The target is a DUF1292 domain-containing protein from Bacillota.

Target sequence: MKEDYGNDFVTIIDDEGNEFELELLDTIDYNGESYAAFLPTDMDEDDPDYGLILLNIVTDENGDELYESIDDDEKLEQVHQMFLTIFEAEADDEE

Starting antibody Fv, with its heavy chain (HC) and light chain (LC) each numbered sequentially: VH: QVQLVQSGAEVKKPGSSVKVSCKASGGTFSNSLFSWVRQAPGQGLEWMGGIVAFSGTANYAQKFQGRVTITADESTSTAYMELSSLRSEDTAVYYCARFDLWKLIRFFWGQGTLVTVSS VL: DIVMTQSPDSLAVSLGERATINCKSSQSLSQRSRRPHWFAWYQQKPGQPPKLLIYWISRRASGVPDRFSGSGSGTDFTLTISSLQAEDVAVYYCQQMRGIRLTFGQGTKVEIK

Predicted structure:
């Protein structure tokens, strides 16, 4: 693949050792917490599991950043709304 | 399974208004961005505006600001576009298009609604 | 708003040959931090709504043949049809979305020479 904008790819390894390749779309910081939004790279858009993946960014005891799932459905929706709000504000953003 | 069905063709006089409906089925209505795009005969695609169903936030192309109103009604799963002060150059096919804000893949398009503005 | 300008306005290519369509944005689509910018290519035939070919600059939509590919960054984007087929005769549009605001290129008509 030639160099394209938006090609920040991250490999996530879960507790079971499964690897997931995700394309990073954006990150946000809010009230001392950090979140990332991703899209899967190796999944068809017709796959019922395809969609936006939202993760919490946390720092371990060694200062390394990790991605954690957001298990609370209410929190997940709240984080989605945060990204949506930033997305909507871009329409007014004149750099 | 996602489907958009628009209201039928209309013939309008200059100076009047038209309101086109777009009935959505499939998916989750509140997760949707509904955009309205028109195409005059033999011309390209022109974005008019859109609405985020969940927030009710609407945004309009500058060209149509003040003449277009876009709304969404979750109870009927229907989006609307109303264009006022019609002129002959408003003759076009009007498309609604739906974008799932959780999937970020594609717009699903309605079949289009021909609006003809003539004396 | 971001203006999208396609070139050429029309293109005639022999069957089996490469067709290349360019789209240039009035502002960079890739300068805002790490956020990729929504960018898509559509195919439209008479009497039909637009059909998605490429989304997120280079991802091929489901059911779209491998001969279609997209690339680009910054202000310059390209749709390539590696081996033109008769069914590829259509008008092609580029499209960007910033926030919920869309803009389309003016279209490129592709014909068989």
């Amino acid at each position: 693949m030639k160099e394209d904008y938006g090609n920040d790819f991250v490999t996530i390894i879960d507790d079971e050792g499964n690897e997931f390749e995700l394309e990073l779309l954006d990150t946000i910081d809010y009230n001392g917490e950090s979140y990332a939004a991703f899209l899967p790279t190796d999944m068809d858009e017709d796959d019922p599991d395809y969609g936006l993946i939202l993760l919490n960014i946390v720092t371990d005891e060694n200062g390394d950043e990790l991605y954690e799932s957001i298990d609370d459905d209410e929190k997940l929706e709240q984080v989605h709304q945060m990204f949506l709000t930033i997305f909507e504000a871009e329409a007014d953003d004149e750099e | 399974q996602v489907q958009l069905v628009q209201s039928g063709a209309e013939v309008k006089k200059p100076g009047s208004s038209v309101k086109v409906s777009c009935k959505a089925s499939g998916g989750t209505f509140s997760n949707s961005l509904f955009s309205w795009v028109r195409q005059a005969p033999g011309q390209g695609l022109e974005w008019m505006g859109g609405i985020v169903a969940f927030s009710g936030t609407a945004n309009y192309a500058q060209k149509f600001q003040g003449r277009v109103t876009i709304t969404a009604d979750e109870s009927t799963s229907t989006a609307y576009m109303e264009l006022s002060s019609l002129r002959s150059e408003d003759t076009a096919v009007y498309y609604c298009a739906r974008f799932d804000l959780w999937k970020l893949i594609r717009f699903f398009w309605g079949q289009g609604t021909l609006v003809t503005v003539s004396s | 708003d971001i203006v999208m300008t396609q070139s050429p306005d029309s293109l005639a290519v022999s069957l089996g040959e490469r067709a290349t369509i360019n789209c240039k944005s009035s502002q960079s689509l890739s300068q805002r931090s790490r956020r990729p910018h929504w960018f898509a290519w559509y195919q439209q035939k008479p009497g039909q709504p637009p059909k998605l070919l490429i989304y997120w600059i280079s991802r091929r939509a489901s059911g779209v043949p491998d001969r279609f590919s997209g690339s680009g960054s910054g202000t310059d984007f390209t749709l390539t049809i590696s081996s033109l087929q008769a069914e590829d005769v259509a008008v092609y549009y580029c499209q960007q979305m910033r926030g919920i605001r869309l803009t389309f290129g003016q279209g490129t008509k592709v014909e068989i020479k």

Plausible as they may seem, the structures and binding effects here are all computed predictions, not measurements.

## Round 1: HC 101

We begin with HC L101->G, and the predicted effect is negative. This CDR-H3 leucine rests against target L84, and with glycine the complex cannot be reliably modelled. Glycine removes a hydrophobic side chain and loosens the backbone, and either could be the cost.

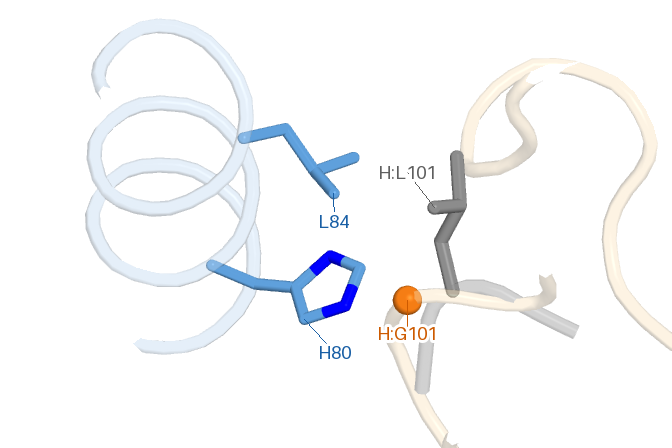
HC L101->G near target H80 and L84, with the old side chain in gray, the new in orange and target residues in blue. Dashes in these pictures mark polar contacts in a single prediction; the description keeps to bonds found in a majority of the models.

## Round 2: LC 35 and 57

Next, LC R35->L with LC I57->T is predicted to be deleterious. In CDR-L1, R35 makes salt bridges to target D26 and E90 and a backbone hydrogen bond to target L25. I57, in CDR-L2, has no consistent partner. Leucine cannot form those bridges, but the variant's placement is uncertain, so we cannot tell what it offers instead or which swap hurts.

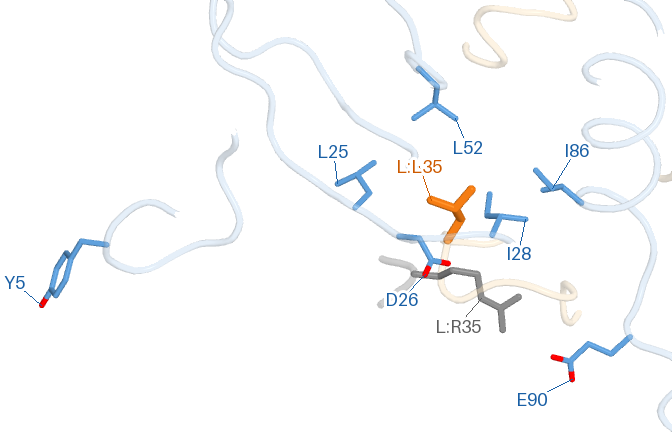
LC R35->L, with target residues including L25, D26 and E90.

## Round 3: HC 59 and LC 55

Pairing HC N59->T with LC Y55->H has a negative predicted effect. N59, in CDR-H2, only grazes target A91, while the framework tyrosine hydrogen-bonds to target E45. A shorter histidine might miss that carboxylate, though we have no dependable structure to check.

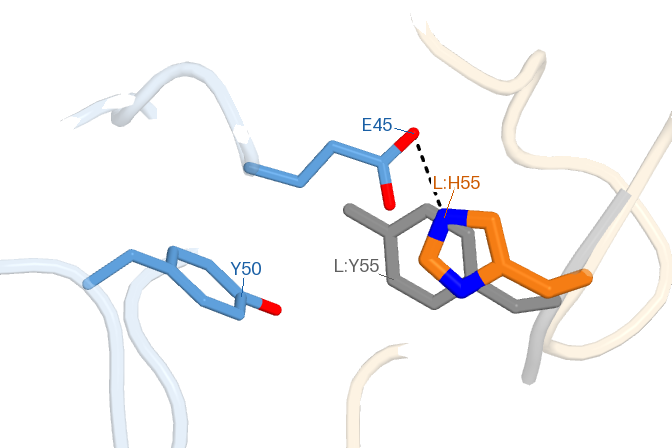
LC Y55->H beside target E45 and Y50.

## Round 4: LC 34

On its own, LC R34->L is predicted to be deleterious. This CDR-L1 arginine merely brushes target L24 and L25, and the variant finds no clear binding position, so contacts explain little. Perhaps the positive charge is useful near so acidic a target.

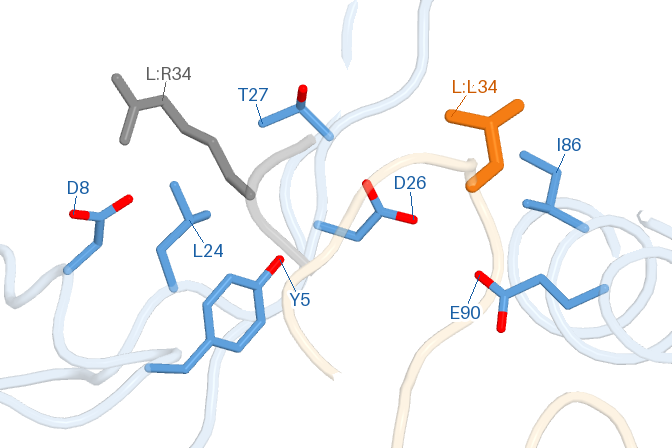
LC R34->L laid onto the earlier pose, with target residues including Y5, L24 and D26.

## Round 5: HC 101 and LC 29

Now we take HC L101->I and LC L29->I, and the predicted effect is negative. The HC leucine meets target L84, while the LC leucine, in CDR-L1, hardly reaches target Y5. Isoleucine is similarly hydrophobic but branches nearer the backbone, so shape may matter at one or both sites. The new complex is too uncertain to say which.

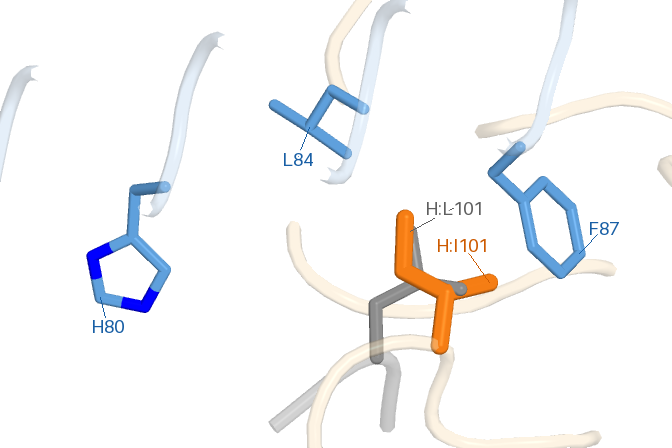
HC L101->I near target H80, L84 and F87.

## Round 6: LC 36 and 100

Together, LC P36->F and LC I100->L are predicted to be deleterious. P36, in CDR-L1, lies against target L25, and I100, in CDR-L3, skims target F87 and A91. A bulky ring might crowd CDR-L1, but without a trustworthy model of the variant that remains a guess.

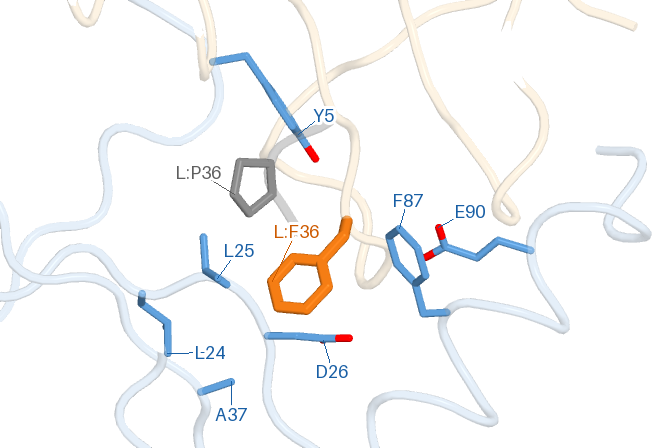
LC P36->F laid onto the earlier pose, with target residues including L25, F87 and E90.

## Round 7: LC 37 and 58

For LC H37->N with LC S58->K, the predicted effect is negative. Neither original residue, in CDR-L1 and CDR-L2 respectively, holds a steady contact, and the variant cannot be placed with confidence. The contacts leave this unexplained, though adding positive charge is evidently no guarantee of improvement.

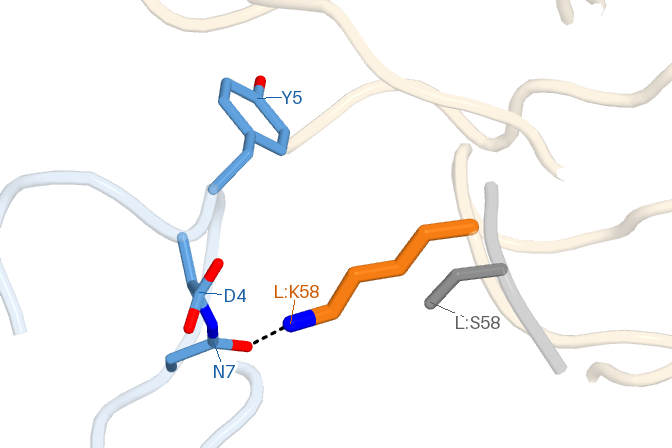
LC S58->K near target D4, Y5 and N7.

## Round 8: LC 55 and 99

LC Y55->H returns, now with LC G99->A, and the pair is predicted to be deleterious. The tyrosine that bonds to target E45 goes, and a methyl group appears where CDR-L3 passes close to target F87, E88, E90 and A91. No reliable arrangement emerges. Two setbacks cast suspicion on the histidine, although it is never tested alone. The starting design remains the running best.

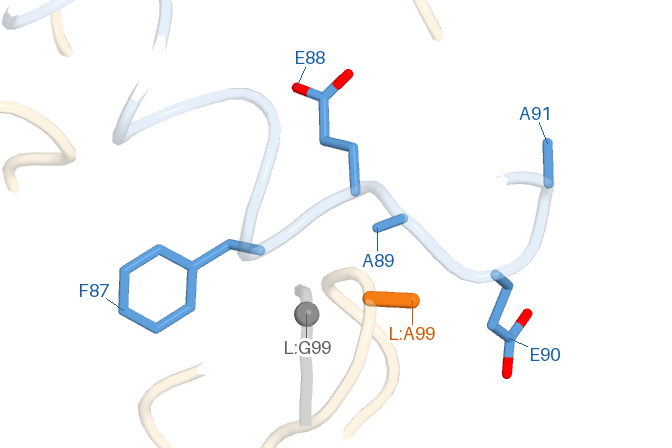
LC G99->A alongside target F87 through A91.

## Round 9: HC 54 and LC 35

We combine HC F54->L with LC R35->W, and the predicted effect is positive. In CDR-H2, leucine keeps the contact with target Q81. LC 35 changes partners, leaving target L25, D26 and E90 for the hydrophobic L52, F83 and F87. Elsewhere, LC R98 gains a salt bridge to target E94.

A broad indole ring plausibly covers this patch well enough to repay the lost bridges, as the smaller leucine of round 2 may not. We cannot divide the credit between the swaps, and both enter the running best.

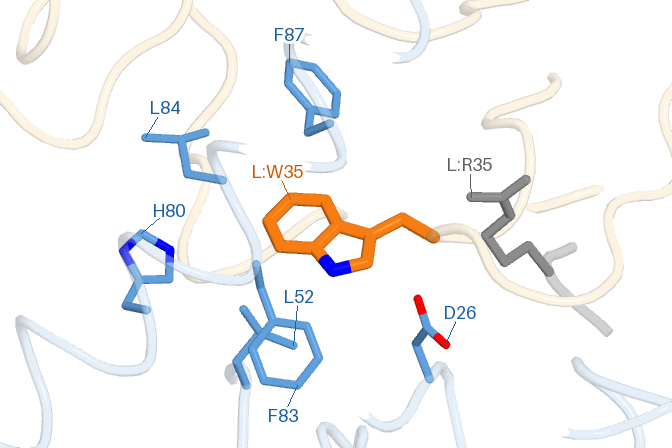
LC R35->W with the old binder laid onto the new pose, near target residues including L52, F83 and F87.

## Round 10: LC 56 and 98

LC W56->M plus LC R98->S is predicted to be deleterious. In CDR-L2, tryptophan spans target L25 and L39, whereas methionine reaches only L39. In CDR-L3, serine gives up arginine's contact with target E90 and its bridge to E94, and just brushes A91. Either loss could matter, and a new contact between LC W35 and target D26 apparently fails to compensate.

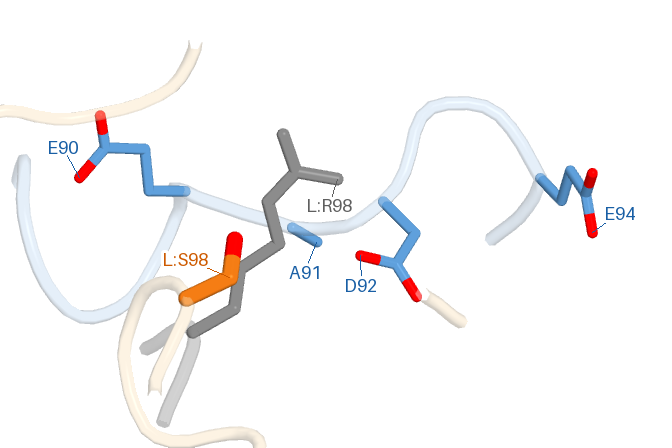
LC R98->S near target E90, A91, D92 and E94.

## Round 11: LC 31 and 59

The swaps LC Q31->L and LC R59->E are jointly predicted to be neutral. In CDR-L1, the contact with target Y5 fades, and in CDR-L2 the salt bridge to target E23 disappears. However, LC R32 now bridges to E23, which may explain why the charge reversal is tolerated. Neither swap is kept.

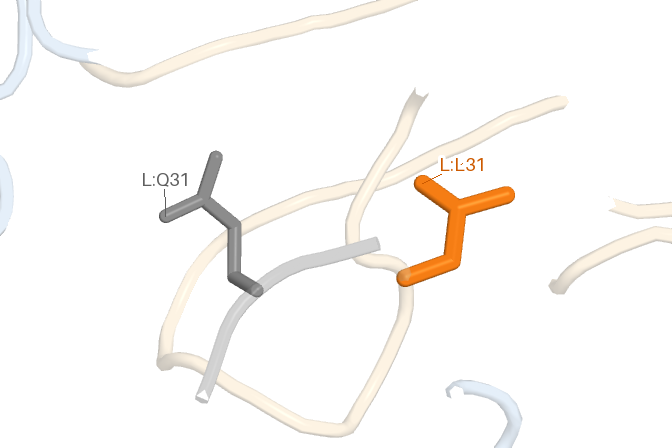
LC Q31->L with the old binder laid onto the new pose and no target residue close enough to draw.

## Round 12: HC 104 and LC 35

With HC L104->R and LC W35->P, the predicted effect is strongly negative. Both original residues touch target L52, and the tryptophan also covers target F83 and F87. The variant has no dependable placement. A likely reading is that this hydrophobic patch suffers from a charge arriving on CDR-H3, from losing its aromatic cover, or from both.

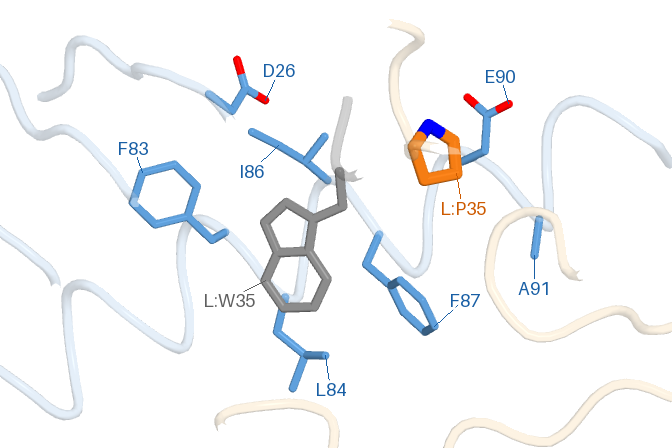
LC W35->P laid onto the earlier pose, with target residues including F83, L84 and F87.

## Round 13: HC 105

The single swap HC I105->V is predicted to be beneficial. At this CDR-H3 position, both side chains sit against target E45 and Y50, and the only contact lost is the packing of LC S62 against E45. That does not explain the gain, though valine, with the same branching and one less carbon, may fit more comfortably. It joins the running best.

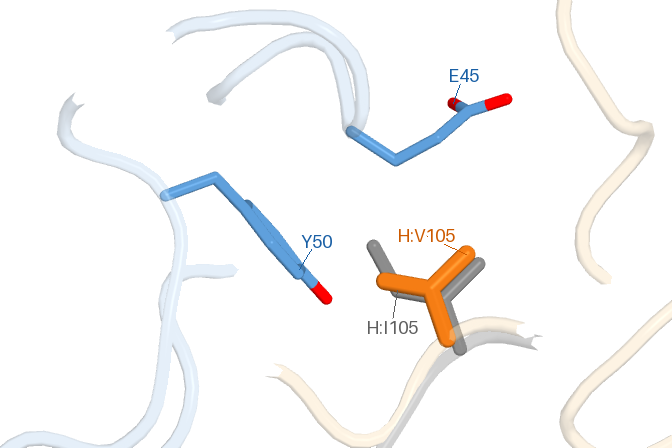
HC I105->V beside target E45 and Y50.

## Round 14: HC 101 and LC 61

HC L101->M together with LC A61->L is predicted to be highly deleterious. Methionine retains the backbone hydrogen bond to target H80 and the contacts with L84 and F87. In CDR-L2, the new leucine presses against target E45, which alanine scarcely reached, while HC R106 loses its salt bridge to that glutamate. These modest changes do not readily account for so large a drop.

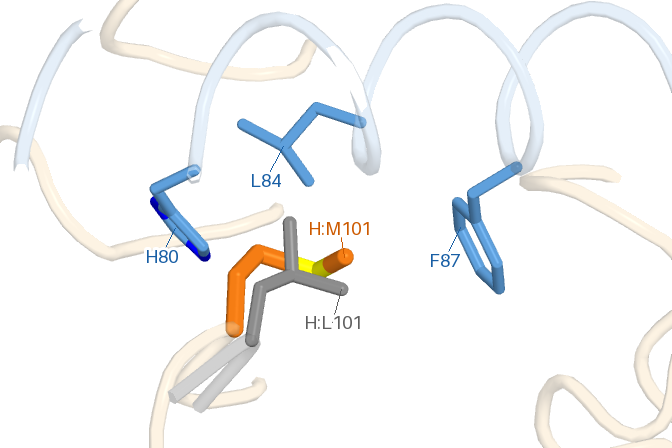
HC L101->M near target H80, L84 and F87.

## Round 15: HC 55 and LC 59

Here we try HC S55->R and LC R59->Y, for a negative predicted effect. In CDR-H2, arginine replaces a hydrogen bond to target E88 with a salt bridge and also bonds to target Q81. The LC tyrosine, however, keeps only a hydrogen bond to target E23, losing the bridge there and the bonds to target P40 and Y50.

HC T57, HC K103 and LC Y55 also lose contacts with target E88, Y50 and E45, respectively. These scattered losses seem to outweigh the local gain.

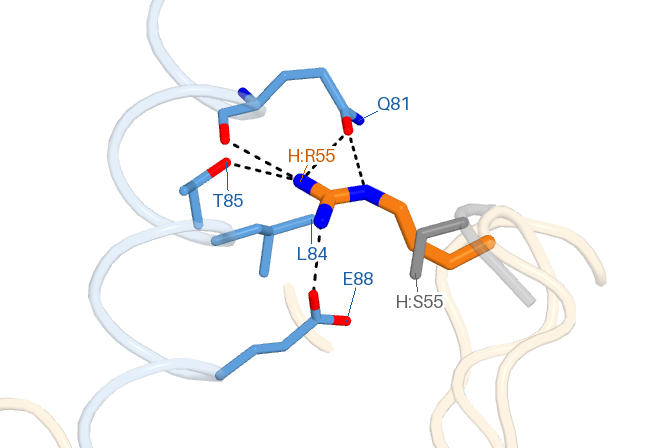
HC S55->R near target Q81, L84, T85 and E88.

## Round 16: LC 36 and 61

For LC P36->A with LC A61->L, the predicted effect is strongly positive. In the running best, the proline has no steady partner, whereas alanine nestles against target F87 and E90. HC L33 gains contact with target F87, LC R34 meets target Y5, and LC S33 bonds to the backbone of target L25. LC L61 again touches target E45, HC R106 again loses its bridge there, and LC S62 loses a bond to target D46.

Since round 14 shares the LC leucine, removing the proline is the likelier source of the gain, perhaps by letting CDR-L1 settle. Likewise, methionine becomes the main suspect in that earlier drop. Neither is tested alone, and both of this round's swaps are kept.

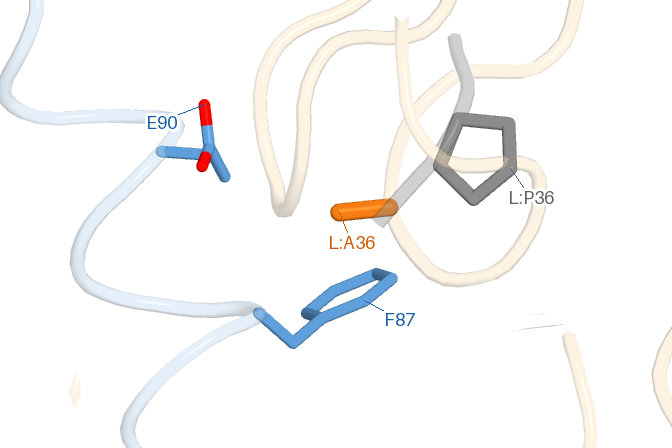
LC P36->A with the old binder laid onto the new pose, beside target F87 and E90.

## What the target wants

The overall best carries HC F54->L and I105->V, plus LC R35->W, P36->A and A61->L. It is predicted to be far better than the start, with a confidently modelled interface.

Final sequence: VH: QVQLVQSGAEVKKPGSSVKVSCKASGGTFSNSLFSWVRQAPGQGLEWMGGIVALSGTANYAQKFQGRVTITADESTSTAYMELSSLRSEDTAVYYCARFDLWKLVRFFWGQGTLVTVSS VL: DIVMTQSPDSLAVSLGERATINCKSSQSLSQRSRWAHWFAWYQQKPGQPPKLLIYWISRRLSGVPDRFSGSGSGTDFTLTISSLQAEDVAVYYCQQMRGIRLTFGQGTKVEIK

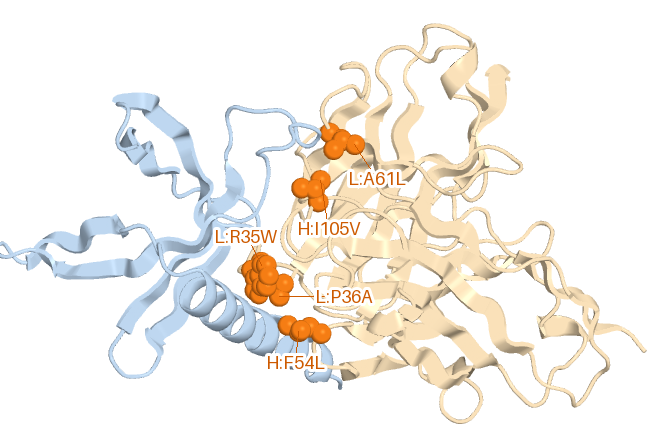
The whole final complex, with the target pale blue, the binder pale orange and side chains that differ from the start as orange spheres.

The predictions favor a hydrophobic center shared by CDR-H3 and CDR-L1. HC L101 covers target L84 and F87, and HC L104 covers target L39 and L52. HC W102, never varied, lies against and hydrogen-bonds to target L52 and H80. A large aromatic at LC 35 suits the patch around target F83 and F87, with a small alanine beside it at LC 36, although both come from paired swaps. At HC 105, valine is favored over isoleucine.

Around that center, the models favor polar and basic partners for the target's acids: LC R34 for E23, LC Y55 for E45, HC S55 and T57 for E88, and LC R98 near E90. Some individual salt bridges appear expendable.

The predictions argue against replacing HC L101, even conservatively, or making LC R34 hydrophobic. They also disfavor combinations that put a charge at HC 104, bulk at LC 36 or histidine at LC 55, or that remove the tryptophan at LC 35 or 56.